# Side-chain replacements in a minibinder against ribosome-binding factor A

This site on ribosome-binding factor A from Bacteroidota poses a problem of mixed chemistry: nonpolar side chains on its strands lie among acidic and basic groups, which are costly to shield from water unless they find partners. The binder has 63 residues and meets the site with two helices.

Target sequence: MNDRRISKIARLVQKALGEIFQRQTQAMPGVIVSVTRVSPSPDLSFCKVYLSIFPSERAEEIITATQRNAAQVRYALGVELKSQLRVIPELVFIVDDTLDYLDNIDRLLAK

Starting binder: MSKEEIVREMQDSIKELIFKVQDLKEETEDPEIKKIARKIMRKLQKILSLLFDLLEEIRKENQ

Predicted starting complex, target first:
Amino acid sequence: MNDRRISKIARLVQKALGEIFQRQTQAMPGVIVSVTRVSPSPDLSFCKVYLSIFPSERAEEIITATQRNAAQVRYALGVELKSQLRVIPELVFIVDDTLDYLDNIDRLLAK
Amino acid sequence: MSKEEIVREMQDSIKELIFKVQDLKEETEDPEIKKIARKIMRKLQKILSLLFDLLEEIRKENQ
């Protein structure tokens, strides 16, 4: 029962954040920010938000700016989800570098 | 100072380090400094993630 609600919250947050980042990156030519996973804490006080950022050279810049601006992102999330959640979790943003890791291995193996 | 307050201070300190490392990366044109800064950034971000896990465990202990 609690797991089903946590999973529902993860899906709602992932969809809403995807839309928020899509709008925010429209002014950033060549940048794509994808929400690849949302992992809410069991008490729902925070969510880990995993972001895949292209191009990878800008990933640290963009995740750092997002983390610096986390309160404003949380506010936008609250506006999107106000009818569905009474309390919006704190957000912490994590770089999802799985594709970068695989790309690096592929480059090493290509020789 | 409570255990939770200690971890919250650690989270704040790690965030400040992340911001400073990004500032250093942007100030330099040296690609080797940028490469090392990127490695440091990845480690700091993993530590920040763990500090939220640690906070969760501390909250369980208080229940």
């Amino acid at each position: 029962m609690n797991d089903r609600r946590i999973s529902k919250i993860a899906r709602l947050v992932q969809k809403a954040l995807g839309e928020i980042f899509q709008r925010q990156t429209q002014a950033m030519p060549g940048v794509i920010v994808s929400v690849t996973r949302v992992s809410p804490s069991p008490d729902l006080s925070f969510c880990k938000v995993y972001l895949s950022i292209f191009p990878s050279e800008r990933a640290e810049e963009i995740i750092t700016a997002t983390q610096r601006n986390a309160a404003q992102v949380r506010y936008a999330l609250g506006v999107e989800l106000k009818s569905q959640l009474r309390v919006i979790p704190e957000l912490v943003f994590i770089v999802d570098d799985t594709l970068d890791y695989l790309d690096n291995i592929d480059r090493l193996l290509a020789k | 100072m409570s255990k939770e307050e200690i971890v919250r201070e650690m989270q704040d300190s790690i965030k400040e380090l992340i911001f400073k490392v990004q500032d250093l990366k942007e100030e330099t044109e040296d690609p080797e400094i940028k490469k090392i800064a990127r490695k440091i950034m990845r480690k700091l971000q993993k530590i920040l993630s763990l500090l939220f896990d640690l906070l969760e465990e501390i909250r369980k202990e208080n229940q």

Nothing here is measured in an assay; all structures and effects on binding are computed. Each mutant is compared with the template, the best design so far, and only improvements are carried forward.

## 1. Glu56 to Ala

Replacing Glu56 with Ala improves predicted binding. On the binder's second helix, glutamate rests against target Pro42 and Phe46, whereas alanine touches only Phe46. Removing a charge beside this nonpolar patch probably helps. Ala56 enters the template.

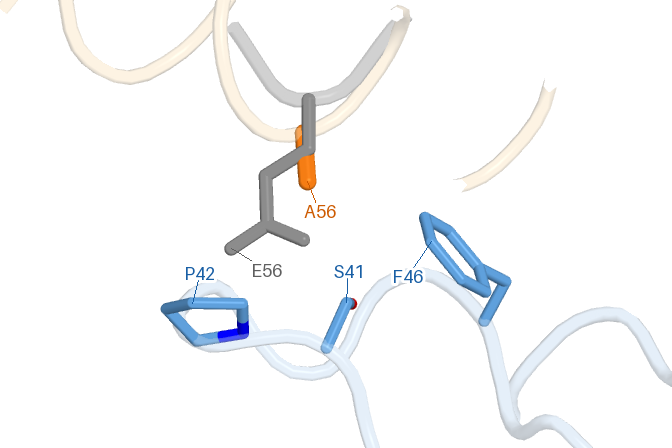
Glu56 (gray) to Ala (orange), with target Ser41, Pro42 and Phe46 in blue. The close-ups each come from a single predicted structure, whose polar contacts are dashed; the description keeps to bonds found in a majority of the models.

## 2. Phe19 to Asp

With Phe19 to Asp, the binder is predicted to hold the target far less firmly. The ring, on the first helix, covers Thr64, Gln67 and Arg68 of a target helix. Aspartate reaches only Arg68, and their salt bridge apparently cannot make up for the lost packing.

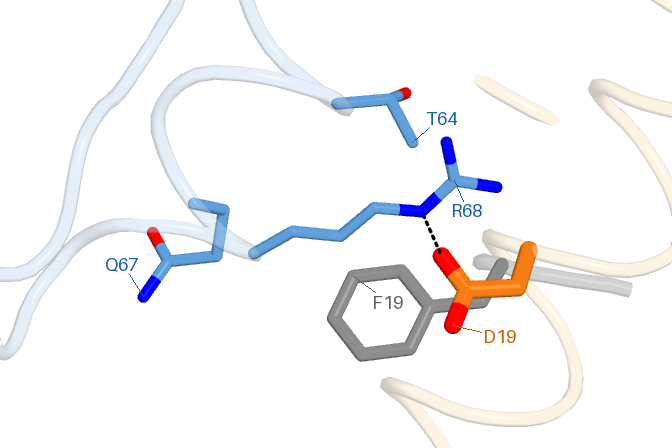
Phe19 to Asp beside target Thr64, Gln67 and Arg68.

## 3. Gln63 to Met

Gln63 to Met ties with the template in predicted binding. At the binder's C terminus, neither side chain makes lasting contact with the target, which likely explains the indifference.

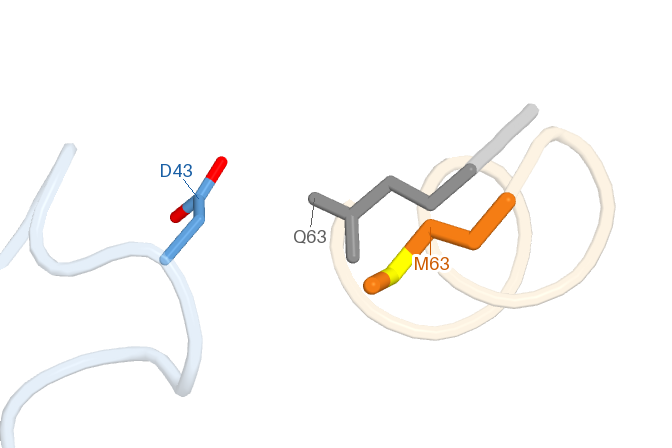
Gln63 to Met, shown with target Asp43.

## 4. Phe19 to Leu and Asp53 to Glu

Following Phe19 to Leu and Asp53 to Glu, modelled binding is much weaker. Leucine only grazes target Thr64 and Arg68. Glu53 keeps the salt bridge to target Lys48 and adds contact with target Phe46, but binder Ser49 and Arg59 lose their hydrogen bonds to target Lys48 and Ser45. Either replacement could be responsible.

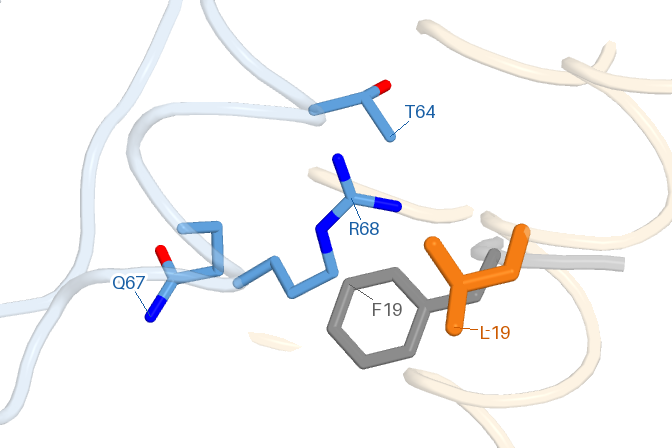
Phe19 to Leu beside target Thr64, Gln67 and Arg68.

## 5. Glu27 to Ala and Ser49 to Asn

Glu27 to Ala with Ser49 to Asn registers no predicted change from the template. Binder position 27 has no stable target contact in either form. Asparagine, like serine, hydrogen-bonds to target Lys48 and lies against Ile94, so the two seem interchangeable here.

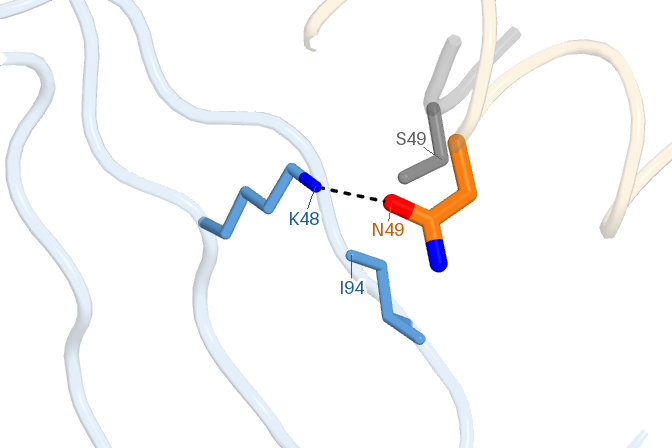
Ser49 to Asn with target Lys48 and Ile94.

## 6. Phe19 to Tyr and Gln45 to Asn

Combining Phe19 to Tyr with Gln45 to Asn improves computed binding. Tyrosine stays against target Thr64 and Arg68 but leaves Gln67. On the second helix, Gln45 merely brushes target Ile63 and Thr64, whereas the shorter asparagine hydrogen-bonds to the target backbone at Phe93 and Val95 and contacts Ile94. An amide suits exposed strand backbone because it both donates and accepts hydrogen bonds, although this mutant cannot apportion the credit. Both replacements are kept.

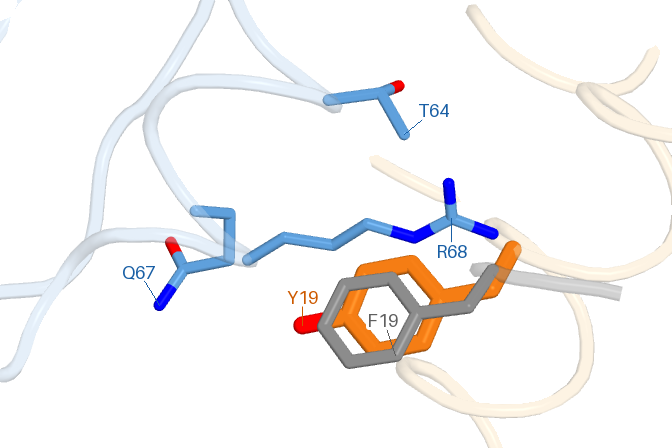
Phe19 to Tyr beside target Thr64, Gln67 and Arg68.

## 7. Phe52 to Thr

Against Phe52 to Thr, the template has the predicted advantage. The ring, on the second helix, spans target strand residues Phe46, Glu90 and Val92. Threonine touches only target Phe46 and Lys48, probably leaving too much surface uncovered, even though binder Lys60 now meets target Pro42.

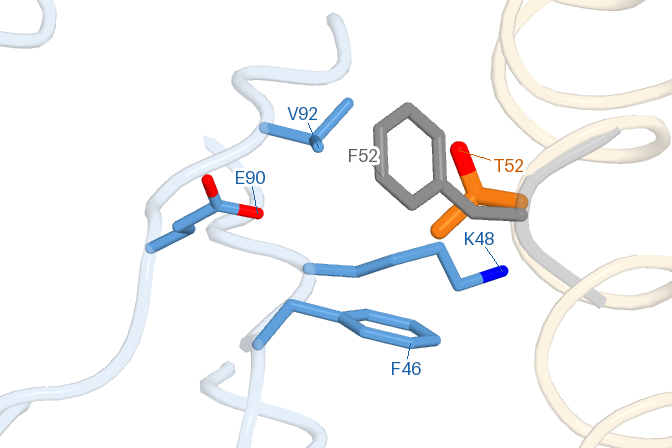
Phe52 to Thr with target Phe46, Lys48, Glu90 and Val92.

## 8. Ile18 to Arg and Tyr19 to Leu

After Ile18 to Arg and Tyr19 to Leu, the binder is expected to bind far more weakly. Arginine trades packing against target Thr64 for a hydrogen bond to the target's Phe93 backbone, which binder Asn45 now lacks. Leucine retains target Thr64 but loses Arg68. Competition for the backbone and loss of the ring may both contribute.

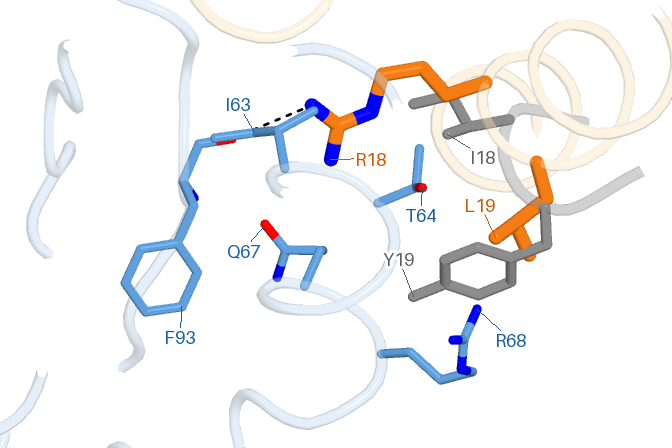
Ile18 to Arg and Tyr19 to Leu with target Ile63, Thr64, Gln67, Arg68 and Phe93.

## 9. Lys15 to Leu

Lys15 to Leu brings essentially no change in predicted binding. Lysine skims target Gln67 and Glu90, while leucine settles against Gln67. Binder Arg42 gains packing with target Glu60 but loses a salt bridge to Asp100, so the effects may cancel.

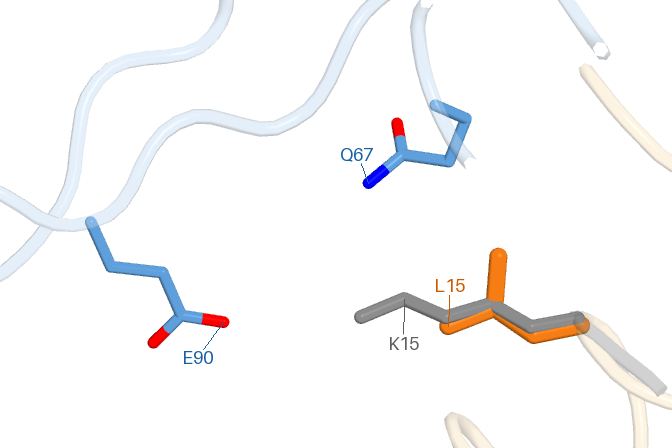
Lys15 to Leu with target Gln67 and Glu90.

## 10. Ile18 to Met

Replacing Ile18 with Met improves modelled binding. Both residues contact target Thr64, and the gains appear elsewhere: binder Tyr19, Arg42 and Asn45 now lie against target Gln67, Glu60 and Ile63, respectively. The flexible, unbranched methionine may let the helices seat more closely. Met18 joins the template.

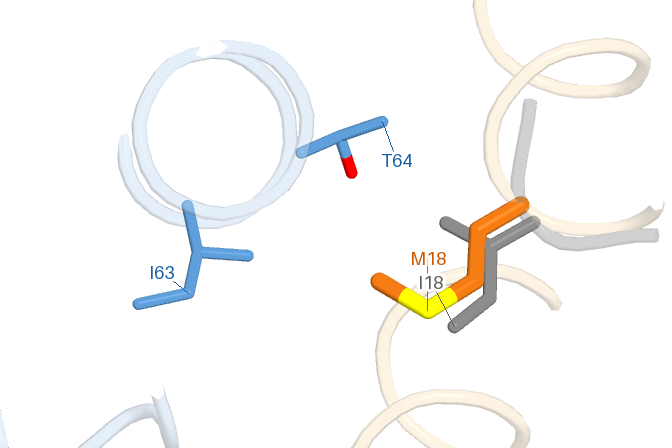
Ile18 to Met with target Ile63 and Thr64.

## 11. Tyr19 to Phe

With Tyr19 to Phe, the binder is predicted to hold the target about as firmly. Both rings cover target Thr64, Gln67 and Arg68. Tyrosine's hydrogen bond to the Gln67 backbone disappears, as does binder Met41's contact with Thr64. The hydroxyl thus seems dispensable, which points indirectly to Asn45 as the source of the gain in mutant 6.

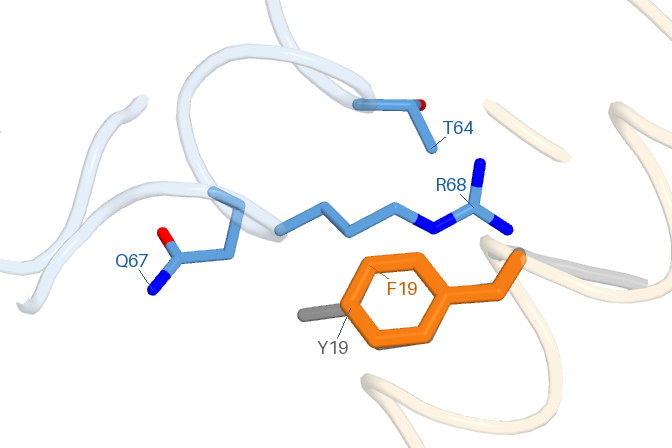
Tyr19 to Phe beside target Thr64, Gln67 and Arg68.

## 12. Phe52 to Ile

Between Phe52 to Ile and the template, predicted binding favors the template. Isoleucine keeps target Phe46 and Val92 but exchanges Glu90 for Lys48. Binder Leu48 and Ala56 also lose touch with target Gln67 and Phe46. Hydrophobicity alone appears not to substitute for a flat ring.

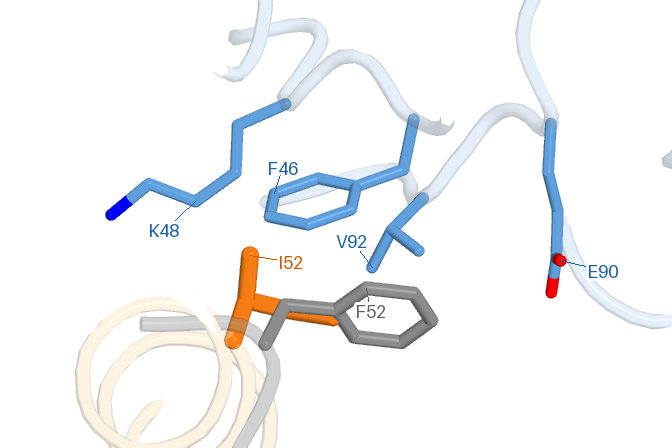
Phe52 to Ile with target Phe46, Lys48, Glu90 and Val92.

## 13. Phe52 to Tyr

Following Phe52 to Tyr, computed binding is about as strong as before. The ring preserves its contacts, and the hydroxyl hydrogen-bonds to target Glu90. That bond may only repay the cost of taking both groups out of water.

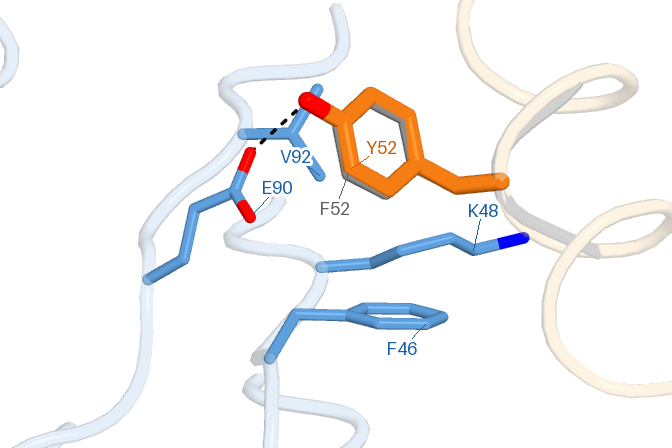
Phe52 to Tyr with target Phe46, Lys48, Glu90 and Val92.

## 14. Arg8 to Asp and Tyr19 to Leu

Arg8 to Asp with Tyr19 to Leu marks a large predicted regression. The charge reversal removes a salt bridge to target Glu90, and leucine loses target Gln67. Binder Met18 and Met41 part from target Thr64, and binder Asp23 from target Arg68, despite new contacts elsewhere. Every Leu19 mutant fares much worse, which casts suspicion on leucine, but each carries a second replacement.

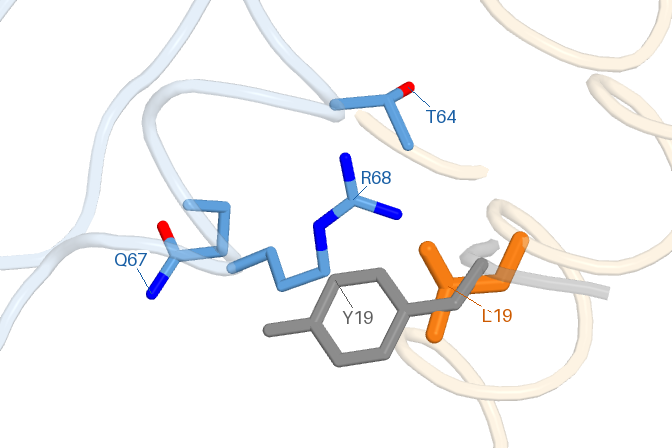
Tyr19 to Leu beside target Thr64, Gln67 and Arg68.

## 15. Met41 to Leu and Arg59 to Tyr

When Met41 to Leu is paired with Arg59 to Tyr, predicted binding holds. Leucine keeps target Glu60 but not Thr64. Tyrosine rests against target Asp43, giving up arginine's salt bridge there and its hydrogen bond to target Ser45. These polar links may be worth little, or a new backbone hydrogen bond between binder Tyr19 and target Arg68 may compensate.

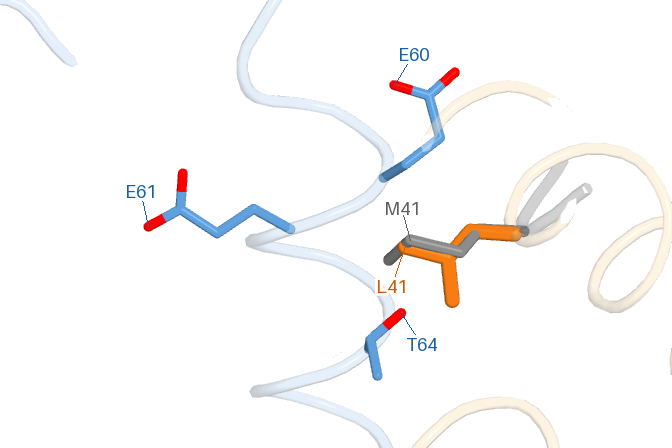
Met41 to Leu with target Glu60, Glu61 and Thr64.

## 16. Asp53 to Ile

With Asp53 to Ile, the predicted hold on the target is far weaker. Aspartate forms a salt bridge with target Lys48, which isoleucine cannot do. An unpartnered lysine is a plausible cause, but the mutant cannot be placed reliably on the target, so its contacts are unknown.

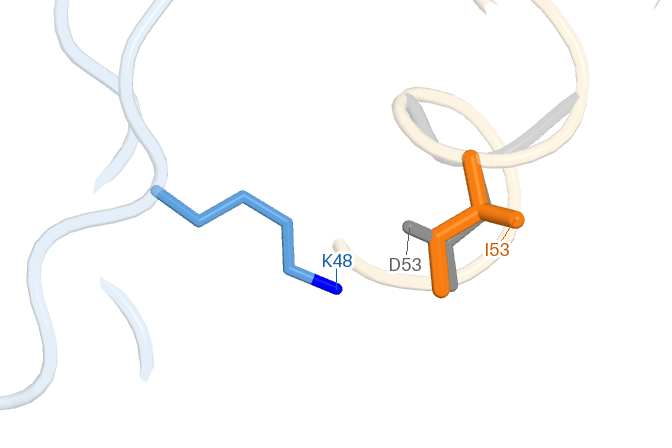
Asp53 to Ile, overlaid on the template's pose, with target Lys48.

## 17. Arg42 to His

Arg42 to His draws level with the template in modelled binding. Arginine forms salt bridges with target Glu60, Asp97 and Asp100 and touches Val95. Histidine contacts and hydrogen-bonds to Glu60 and Asp97, suggesting that this acidic patch accepts a polar donor without a full charge.

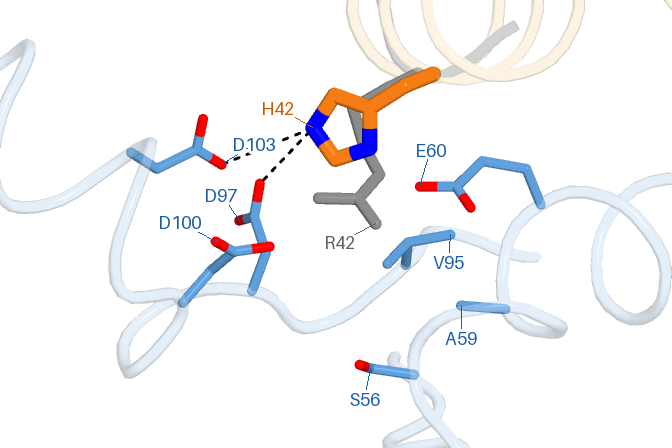
Arg42 to His with target residues including Glu60, Val95, Asp97 and Asp100.

## 18. Lys15 to Phe and Ser49 to Lys

After Lys15 to Phe and Ser49 to Lys, binding is predicted to be much weaker. In the template, Lys15 contacts target Gln67, and Ser49 hydrogen-bonds to target Lys48. The new lysine might repel Lys48, or the ring might crowd Gln67, but the mutant's placement is too uncertain to tell.

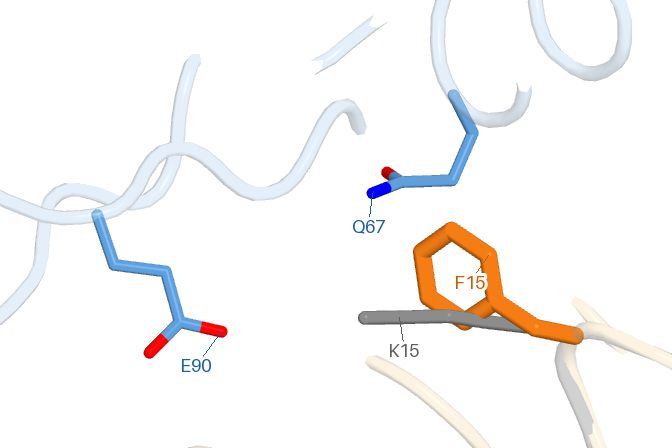
Lys15 to Phe, overlaid on the template's pose, with target Gln67 and Glu90.

## 19. Phe52 to Trp

Phe52 to Trp is a predicted step back from the template. Tryptophan still meets target Phe46, Glu90 and Val92, yet binder Asn45 and Leu55 lose contact with target Ile63 and Phe46. The larger ring may prop the second helix away from the surface.

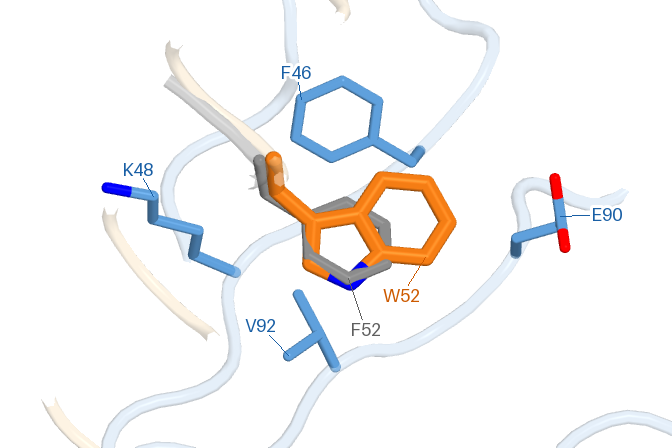
Phe52 to Trp with target Phe46, Lys48, Glu90 and Val92.

## The resulting design and the target's preferences

The best design is mutant 10, which carries Ile18 to Met, Phe19 to Tyr, Gln45 to Asn and Glu56 to Ala. Its predicted binding is far better than that of the starting binder, and its interface is modelled with confidence.

Final binder: MSKEEIVREMQDSIKELMYKVQDLKEETEDPEIKKIARKIMRKLNKILSLLFDLLAEIRKENQ

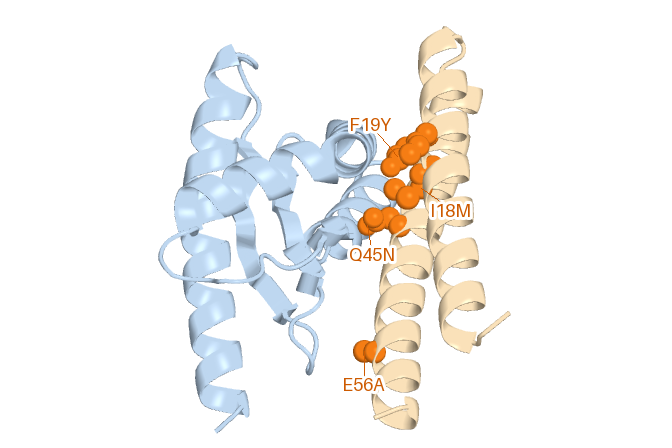
The final complex, with the target pale blue, the binder pale orange and the replaced side chains as orange spheres.

The predictions favor two aromatic anchors on the binder, each Phe or Tyr: position 19 against the target helix at Thr64, Gln67 and Arg68, and position 52 over target Phe46, Glu90 and Val92. Around them, they favor Met over Ile at 18, Ala over Glu at 56, Asp at 53 to pair with target Lys48, and probably Asn at 45 to bond with the target's strand backbone. A small neutral polar residue appears to suit binder position 49, while positions 41, 42 and 59 tolerate the replacements tried.

The predictions disfavor Asp at 19, a nonaromatic or oversized side chain at 52, and a nonpolar one at 53. Leu19, Arg18, Asp8, Phe15 and Lys49 in the binder also warrant caution, although the evidence against them comes only from paired replacements.